An antibody facing the DUF538 domain-containing protein of land plants (Embryophyta) has a mixed surface to cover. Exposed methionines, prolines and aromatic rings lie among lysines and acidic residues, so oily and charged groups must be accommodated side by side. All structures and binding outcomes here are computed, and none is measured.

Target sequence: MAEKQGAIVKKGHEEGLKMATSLLEEFGLPLGLLPLANVIEVGFVRATGYMWIMQEKKVEHDFKMISKLVGYSCDINGYIEKKRIKKLSGVKAKEFMMWPPVSEIKVDEAAPGKIHFKSLAGITKTFPVEAFALGQ

Starting Fv: VH: QVKLQQSGAEFVKAGASVKLSCKTSGYNFLRHDIHWVKQSPGQGLEWIGEIIPGVGEANYNQKFKGKATLTVDKSSSTAYMHLNSLTSEDSAVYYCTSYYEPDFSWGQGTTVTVSS VL: DIELTQSPLSLPVSLGDQASISCTSSQSLLLDGGDSSLHWYLQKPGQSPKLLIYTVSKRFSGVPDRFSGSGSGTDFTLKISRVEAADLGIYFCSQLSFGPITFGGGTKLEIK

Structure prediction before any mutation:
């Protein structure tokens, strides 16, 4: 894939999870945002911000503080930058009876205690960043 | 068994404010969002917004931003909607609802009548 | 915001008639996997809306099989094969997944 050119790649759960967590920390995103289970591979292209995550099985995670169910596919990809992941693929948030895909996640610059999830349908939902802290 | 009991009818003058209540019972208040819906004369339905009870975070229909403010009191399992700067356009029946897939449980509605 | 347009606005019938109600969305309600986010409610006088059909064609618990829903993407239909007195009221289509929750303008099913 042209998008993966020049990537740093970590294989296996321990090294992959460590890299994914380090990327979230470096870019100012909550460390529990991506609750990965059995990571096969994580890649990151520093020149573009392109990242991908491969895991053995999809994960459905209940963020208990806000009572929201979020699905993480076997293949997640997007572009990570300061306080934002854009063009996100492989993440879906349960809304009523459906699972609209999440296209962007952004920590609010003006109100840094808030984080926004944008769906492909254009809906933006706002939550406290604490809901996505590690261990949540 | 889920019950949403809304406050009584309101008869208010234009320019005033009103605070509507929605007391819930029969379920875990903190696990289910509360939504508010306006039903105008002629039976039109408009979603006003929702509130996440555990954290008090609200999300609004843009049309109602600045008009409606949603809050909760966790200790009494009660949701509130404050409507400000009332006009005759605000005369309607207001419902609170709580979502249980695939359906909503609805309160009985509160009628607000705004006089000039 | 998704606009839902219902037709007709008023549908006078005789008991035992077939009734058909249309709902058209300003944008596709189709999600990946082929499901469309379109739901049907009945509001009887003095009551809140009650769910009839969810996800286009799935009948809610206790809804008789004379109610059926169909459609995909932008065009949806609710059919009642034999109208009974209990079916009278206002029917709304609604979408719950694309922007703010929105409702169709309603179709009043009433006796001729």
């Amino acid at each position: 894939m042209a998008e993966k050119q020049g990537a740093i790649v970590k294989k296996g759960h321990e090294e992959g999870l460590k890299m994914a967590t380090s990327l979230l920390e470096e870019f100012g995103l909550p460390l529990g945002l991506l609750p990965l289970a059995n990571v096969i591979e994580v890649g990151f292209v520093r020149a573009t911000g392109y990242m991908w995550i491969m895991q053995e099985k999809k994960v459905e995670h209940d963020f208990k503080m806000i009572s929201k169910l979020v699905g993480y596919s076997c293949d997640i990809n997007g572009y990570i930058e300061k306080k934002r992941i854009k063009k996100l693929s492989g993440v879906k948030a349960k809304e009523f009876m459906m699972w609209p895909p999440v296209s962007e996640i952004k920590v609010d610059e003006a109100a840094p205690g808030k984080i926004h999830f944008k769906s492909l349908a254009g809906i933006t939902k706002t939550f406290p960043v604490e809901a996505f802290a590690l261990g949540q | 068994q889920v019950k949403l009991q809304q406050s009584g009818a309101e008869f208010v003058k234009a320019g005033a404010s009103v605070k509507l209540s929605c007391k819930t019972s029969g379920y875990n208040f903190l696990r289910h969002d509360i939504h508010w819906v306006k039903q105008s004369p002629g039976q039109g339905l408009e979603w006003i917004g929702e509130i996440i009870p555990g954290v008090g975070e609200a999300n609004y229909n843009q049309k109602f931003k600045g008009k409606a403010t949603l809050t909760v009191d966790k200790s009494s399992s009660t949701a509130y909607m404050h409507l400000n700067s009332l006009t005759s356009e605000d005369s309607a029946v207001y419902y609170c609802t709580s979502y249980y897939e695939p359906d909503f449980s609805w309160g009985q509605g509160t009628t607000v009548t705004v006089s000039s | 915001d998704i606009e839902l347009t219902q037709s007709p606005l008023s549908l006078p019938v005789s008991l035992g008639d077939q009734a058909s109600i249309s709902c058209t969305s300003s944008q596709s309600l189709l999600l990946d996997g082929g499901d469309s986010s379109l739901h049907w409610y009945l509001q009887k006088p003095g009551q809140s809306p009650k769910l009839l059909i969810y996800t286009v064609s799935k009948r809610f618990s206790g809804v008789p099989d004379r109610f059926s829903g169909s459609g995909s993407g932008t065009d949806f239909t609710l059919k009642i094969s034999r109208v009974e007195a209990a079916d009278l009221g206002i029917y709304f289509c609604s979408q719950l997944s694309f922007g703010p929750i929105t409702f169709g303008g309603g179709t009043k099913l009433e006796i001729k």

Numbering runs sequentially along each chain. Antibody residues are marked heavy-chain or light-chain, and unmarked residues are the target's. Each candidate is compared with the baseline, the best design so far.

Q: What do heavy-chain R31L, G54L and E101N do?

A: They are predicted to be strongly deleterious. Heavy-chain R31 pairs with D62 and hydrogen-bonds to S67, heavy-chain E101 pairs with K94, and heavy-chain G54 grazes M65. The replacements cannot form those salt bridges, a possible cause, but the candidate has no reliable pose to inspect.

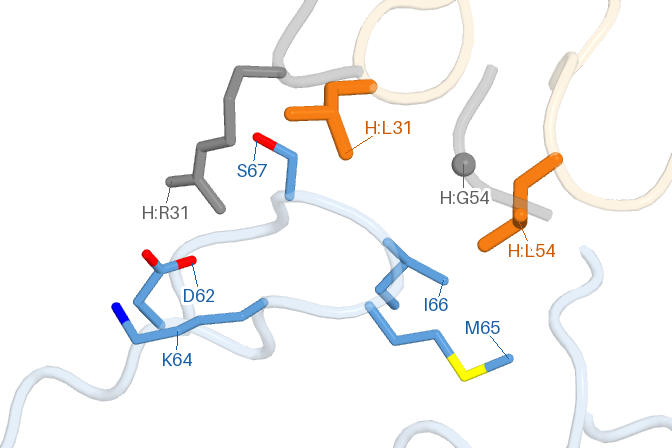
Heavy-chain R31L and G54L near D62, M65 and S67, with old side chains gray, new ones orange and target residues blue. Only one of the repeated predictions is pictured each time, with dashes for its possible hydrogen bonds; the text follows the consensus of the predictions, so the two can differ.

Q: How do light-chain D35E and S97A fare?

A: They are predicted to be neutral. The longer glutamate rests against M98, which the aspartate only brushed, and alanine keeps the serine's contact with M98. The baseline stands.

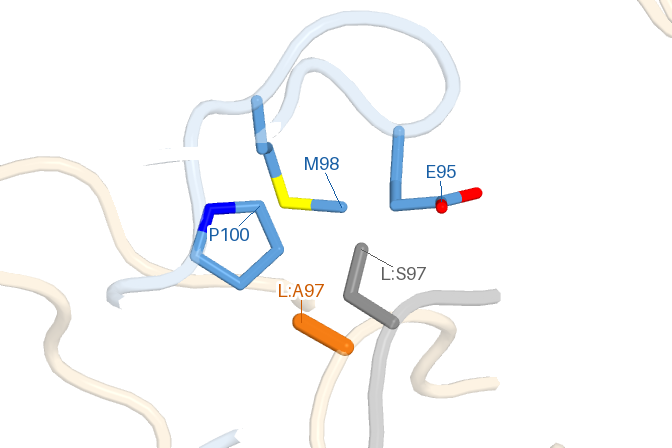
Light-chain S97A with E95, M98 and P100.

Q: What about heavy-chain R31Q and P102I?

A: This candidate is expected to be a much weaker binder, and its placement is uncertain. Glutamine lacks the charge that paired with D62, while isoleucine replaces a rigid proline lying against M97. Either could be responsible.

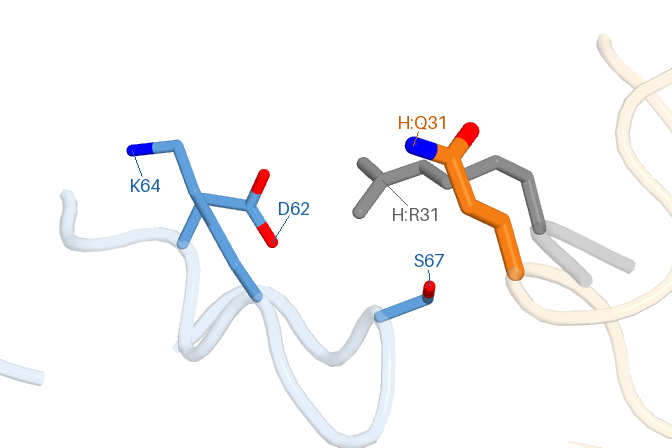
Heavy-chain R31Q, laid onto the earlier pose, near D62, K64 and S67.

Q: What follows from heavy-chain E57F with light-chain G33N and L96Y?

A: They are predicted to boost binding, and become the baseline. Heavy-chain position 57, in CDR-H2, trades a salt bridge with K114 for a ring spread across K114, T126, F127 and P128, plausibly covering more nonpolar surface. Light-chain Y96 keeps the leucine's contact with F96, and light-chain N33 makes no lasting contact.

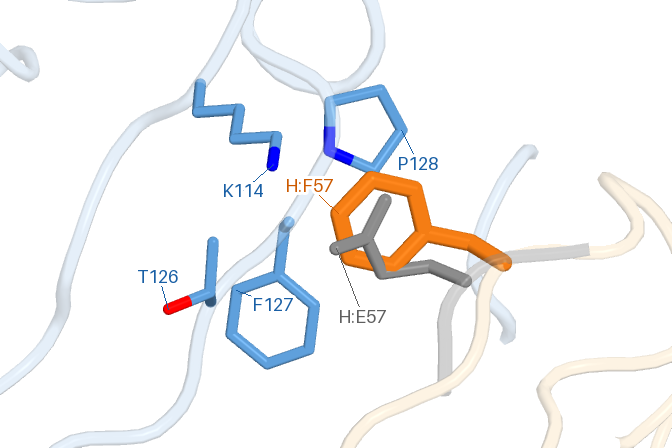
Heavy-chain E57F with K114, T126, F127 and P128.

Q: How do heavy-chain I52V and N59M with light-chain S97D compare?

A: They are predicted to diminish binding sharply, leaving no dependable pose. Valine shortens a side chain that touches I66 and F127, and methionine cannot reproduce the asparagine's hydrogen bond to the T126 backbone. Aspartate brings charge where serine meets P100.

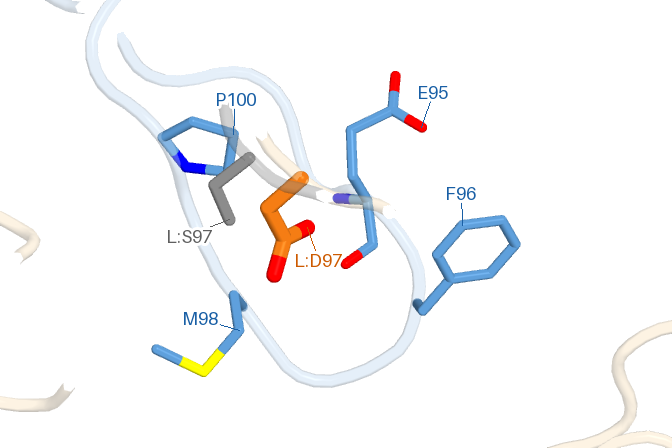
Light-chain S97D near E95, F96, M98 and P100.

Q: And heavy-chain V55Q with light-chain Y54W and F98M?

A: A much weaker binder is expected, with no trustworthy pose. The original residues rest on M65, M97 and A121, respectively. Changing polarity, bulk and shape at these hydrophobic contacts may spoil the fit.

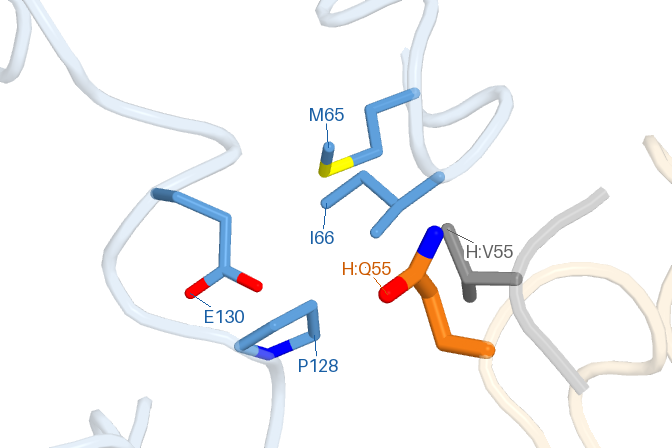
Heavy-chain V55Q near M65, I66, P128 and E130.

Q: What happens with light-chain S37G, S97K and F98L?

A: The set is predicted to be deleterious. Lysine gives up the serine's contact with P100 and only skims S119 and I123. Leucine touches A121 and G122, while glycine, like the serine before it, grazes M98. Heavy-chain E50 also ends up near E95, where repulsion may contribute.

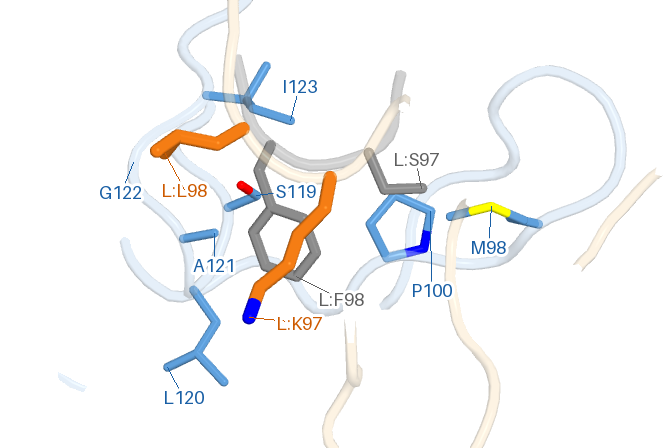
Light-chain F98L and S97K with P100, S119, A121, G122 and I123.

Q: What is the effect of heavy-chain L30V with light-chain S37E and Y96R?

A: They are predicted to diminish binding greatly. Arginine still lies against F96 but brings its positive charge close to K125, a likely penalty. The pose shifts, and heavy-chain H35 leaves F96. A backbone hydrogen bond from heavy-chain V30 to S67 and packing of light-chain E37 on M98 do not compensate.

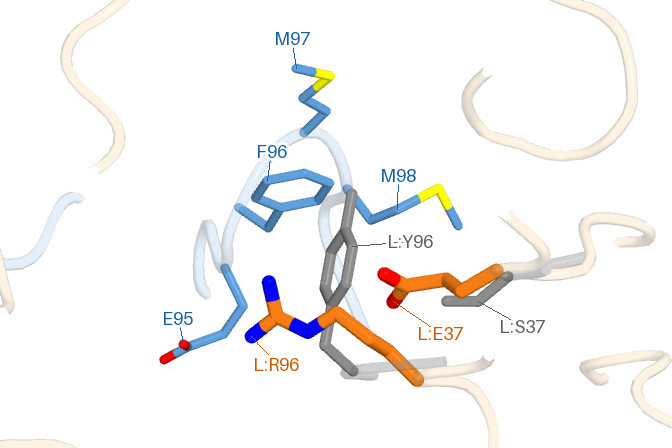
Light-chain Y96R and S37E with E95, F96, M97 and M98.

Q: What comes of heavy-chain F57E and Y99G?

A: The pair is predicted to be strongly deleterious. Glutamate regains the K114 salt bridge but loses the ring's broad packing, and glycine abandons F96 and M97. The antibody shifts, breaking the heavy-chain N59 hydrogen bond to T126. Both rings may help hold it in place.

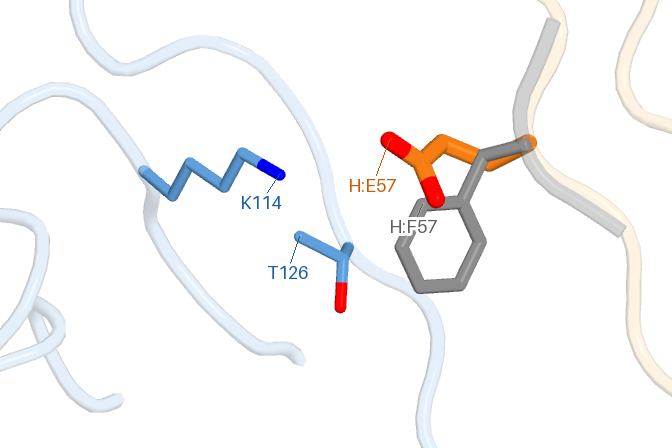
Heavy-chain F57E near K114 and T126, with the old binder laid onto the new pose.

Q: How do light-chain L30E, S97I and P100H perform?

A: This candidate is expected to be a stronger binder and becomes the baseline. In CDR-L3, isoleucine and histidine both settle against I123, which the proline only brushed, suggesting a better hydrophobic fit. The glutamate makes no steady contact. Heavy-chain D33 gains a salt bridge with K125, although heavy-chain H35 loses F96.

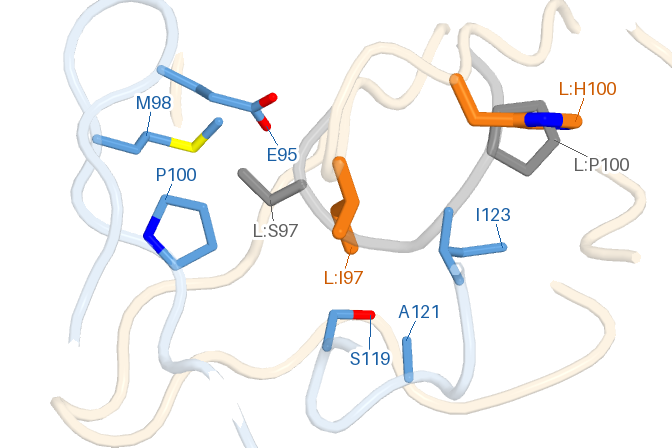
Light-chain S97I and P100H with P100, A121 and I123 of the target.

Q: What about heavy-chain D33F, V55I and D103L?

A: They are predicted to diminish binding. Phenylalanine forfeits the aspartate's salt bridges with K68 and K125 for only glancing contacts, the likeliest cause. Isoleucine keeps M65 and P128 but loses I66, and heavy-chain position 103 stays out of steady contact.

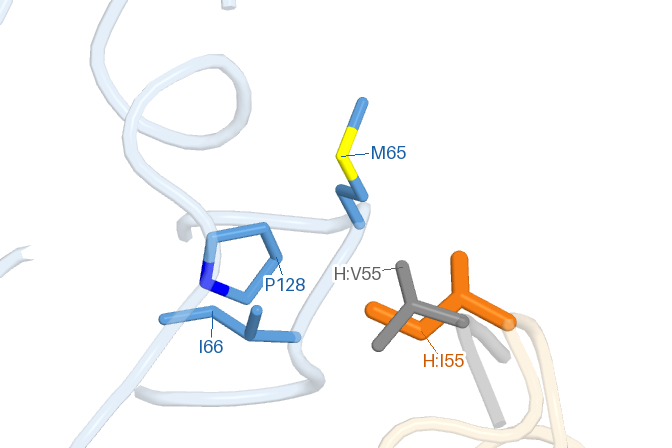
Heavy-chain V55I with M65, I66 and P128.

Q: What do heavy-chain G54N and P102D bring?

A: They are predicted to be beneficial and are carried forward. Asparagine hydrogen-bonds to the M65 backbone, which may anchor CDR-H2 where glycine hardly touched. Aspartate keeps the proline's contact with M97. Light-chain I2 and I97 gain A121 and L120, respectively, while heavy-chain E101 loses its K94 salt bridge.

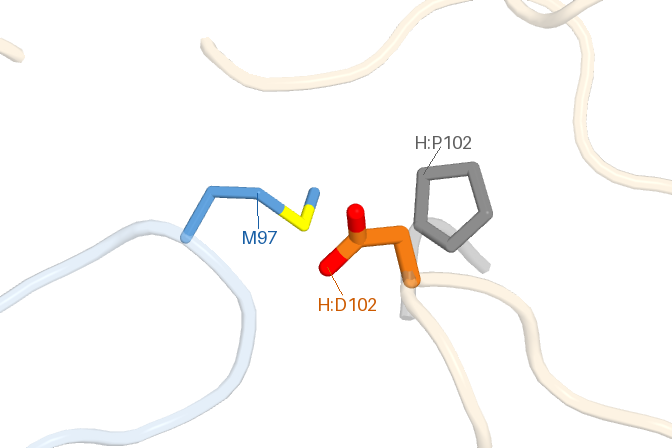
Heavy-chain P102D beside M97.

Q: How do heavy-chain L30I and D103T with light-chain D35Q compare?

A: They are predicted to be neutral, so the baseline stays. These positions are peripheral before and after: heavy-chain 30 grazes S67, light-chain 35 grazes M98, and heavy-chain 103 has no steady partner.

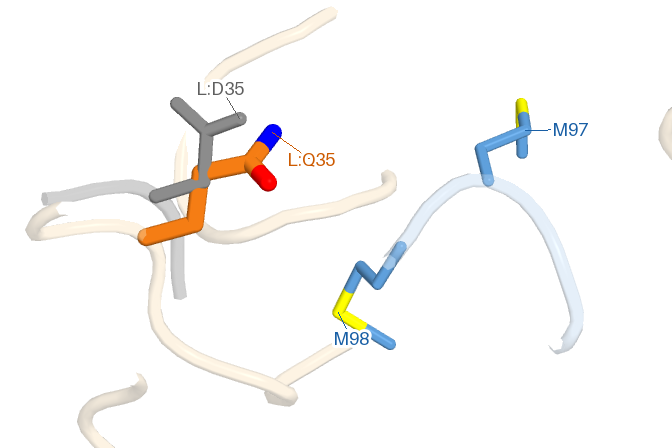
Light-chain D35Q near M97 and M98.

Q: And heavy-chain L30I with light-chain L31F?

A: Binding is expected to stay about the same. The ring extends the leucine's contacts with M98 and P100 to W99, P101 and L120, while the isoleucine only brushes S67. Light-chain D32 loses K92, but the contacts do not clearly explain why wider coverage brings no gain.

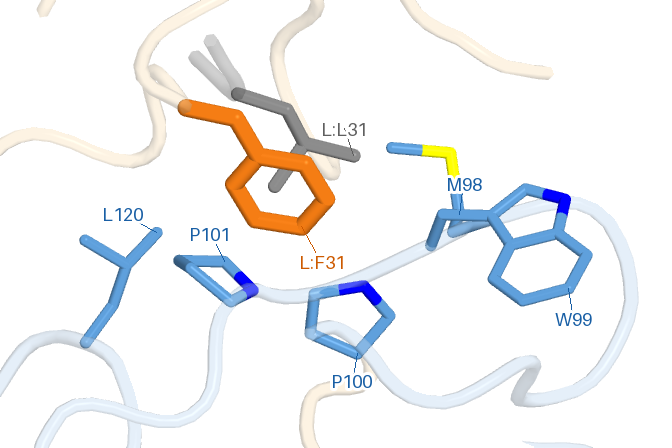
Light-chain L31F with M98, W99, P100, P101 and L120.

Q: What of heavy-chain D103T with light-chain L31F and F60T?

A: These too are predicted to be neutral and are not kept. The new ring covers M98, P100 and P101, and neither threonine position engages the target before or after. Light-chain position 31 appears to accept either hydrophobic side chain.

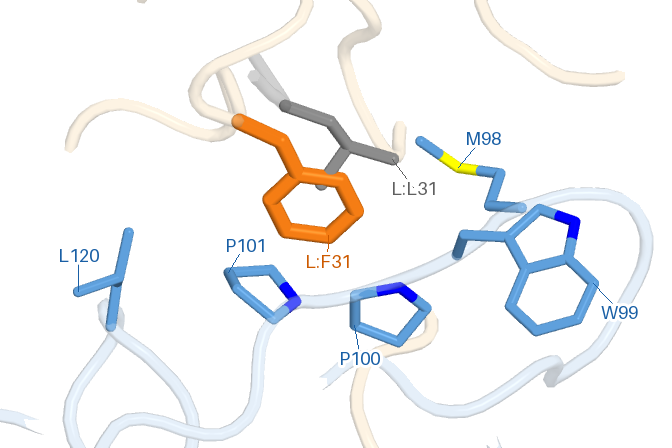
Light-chain L31F near M98, P100 and P101.

Q: What results from heavy-chain N54I and F57Y with light-chain H100L?

A: They are predicted to be strongly deleterious. Isoleucine and leucine still touch M65 and I123, but the hydrogen bonds to the M65 and T124 backbones disappear. Tyrosine also loses the phenylalanine's contact with K114. Nonpolar contact seems a poor substitute for those bonds, though no mutation is tested alone.

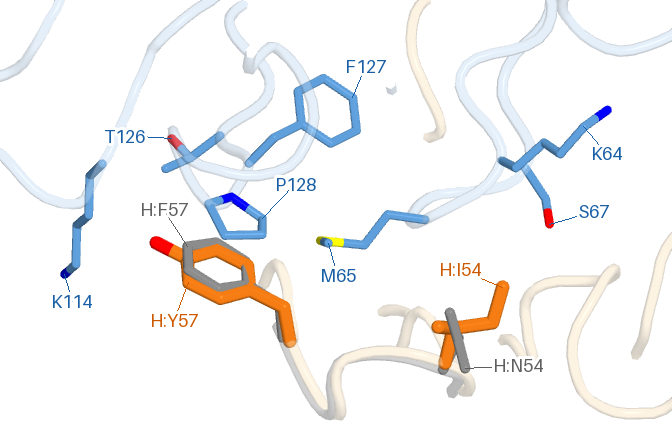
Heavy-chain F57Y and N54I with M65, K114, T126, F127 and P128.

Q: How do heavy-chain N59Y and light-chain S37T and F98L fare?

A: The candidate is expected to be a far weaker binder. In the baseline, light-chain F98 nestles among A93, P100, V102, F117, K118, S119 and K125, with its backbone hydrogen-bonded to E95. Leucine touches only E95, K118 and S119 and loses that bond, probably underfilling the pocket. Tyrosine moves the asparagine's hydrogen bond from T126 to T124, and threonine sits more closely on M98.

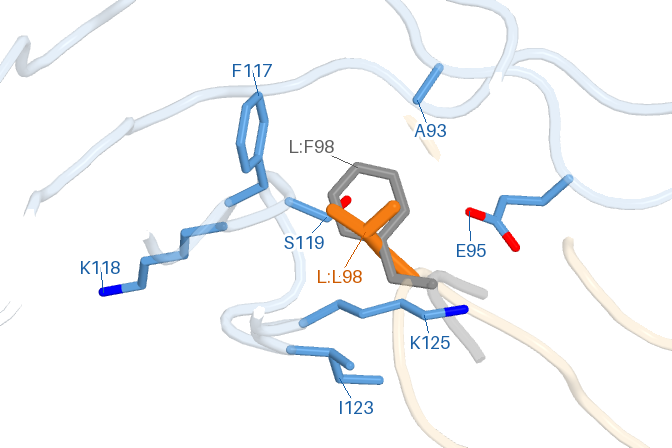
Light-chain F98L with A93, E95, F117, K118, S119 and K125.

The best design overall combines heavy-chain G54N, E57F and P102D with light-chain L30E, G33N, L96Y, S97I and P100H. It is predicted to bind far better than the start, with a confidently modelled interface.

Final Fv: VH: QVKLQQSGAEFVKAGASVKLSCKTSGYNFLRHDIHWVKQSPGQGLEWIGEIIPNVGFANYNQKFKGKATLTVDKSSSTAYMHLNSLTSEDSAVYYCTSYYEDDFSWGQGTTVTVSS VL: DIELTQSPLSLPVSLGDQASISCTSSQSLELDNGDSSLHWYLQKPGQSPKLLIYTVSKRFSGVPDRFSGSGSGTDFTLKISRVEAADLGIYFCSQYIFGHITFGGGTKLEIK

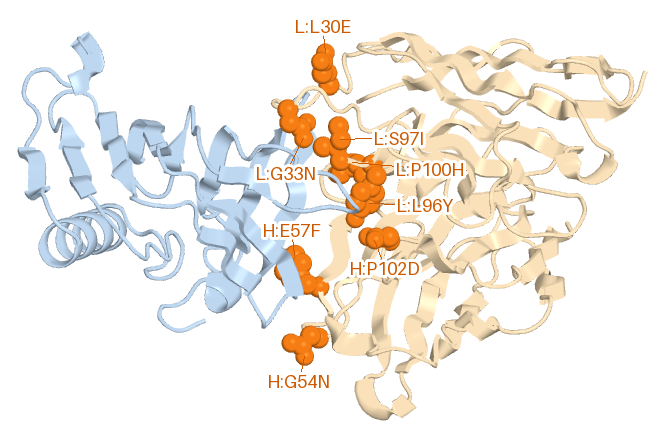
The final complex, with the target pale blue, the antibody pale orange and mutated side chains as orange spheres.

Because mutations arrive in groups, individual roles remain inferences. The predictions favor aromatic rings at light-chain 98 in the pocket by V102 and F117, at heavy-chain 57 over T126 to P128, and at heavy-chain 99 and light-chain 96 against F96. Aliphatic side chains suit light-chain 97 by L120 and I123, and heavy-chain 52 and 55 by M65, I66 and P128.

Around this packing, the predictions favor arginine at heavy-chain 31 for D62 and acids at heavy-chain 33 and 50 for the K68 and K125 region. Asparagines at heavy-chain 54 and 59 and histidine at light-chain 100 supply hydrogen bonds to the target's backbone. The changes to avoid are stripping out these polar partners, shrinking the rings, and placing positive charge at light-chain 96 near K125.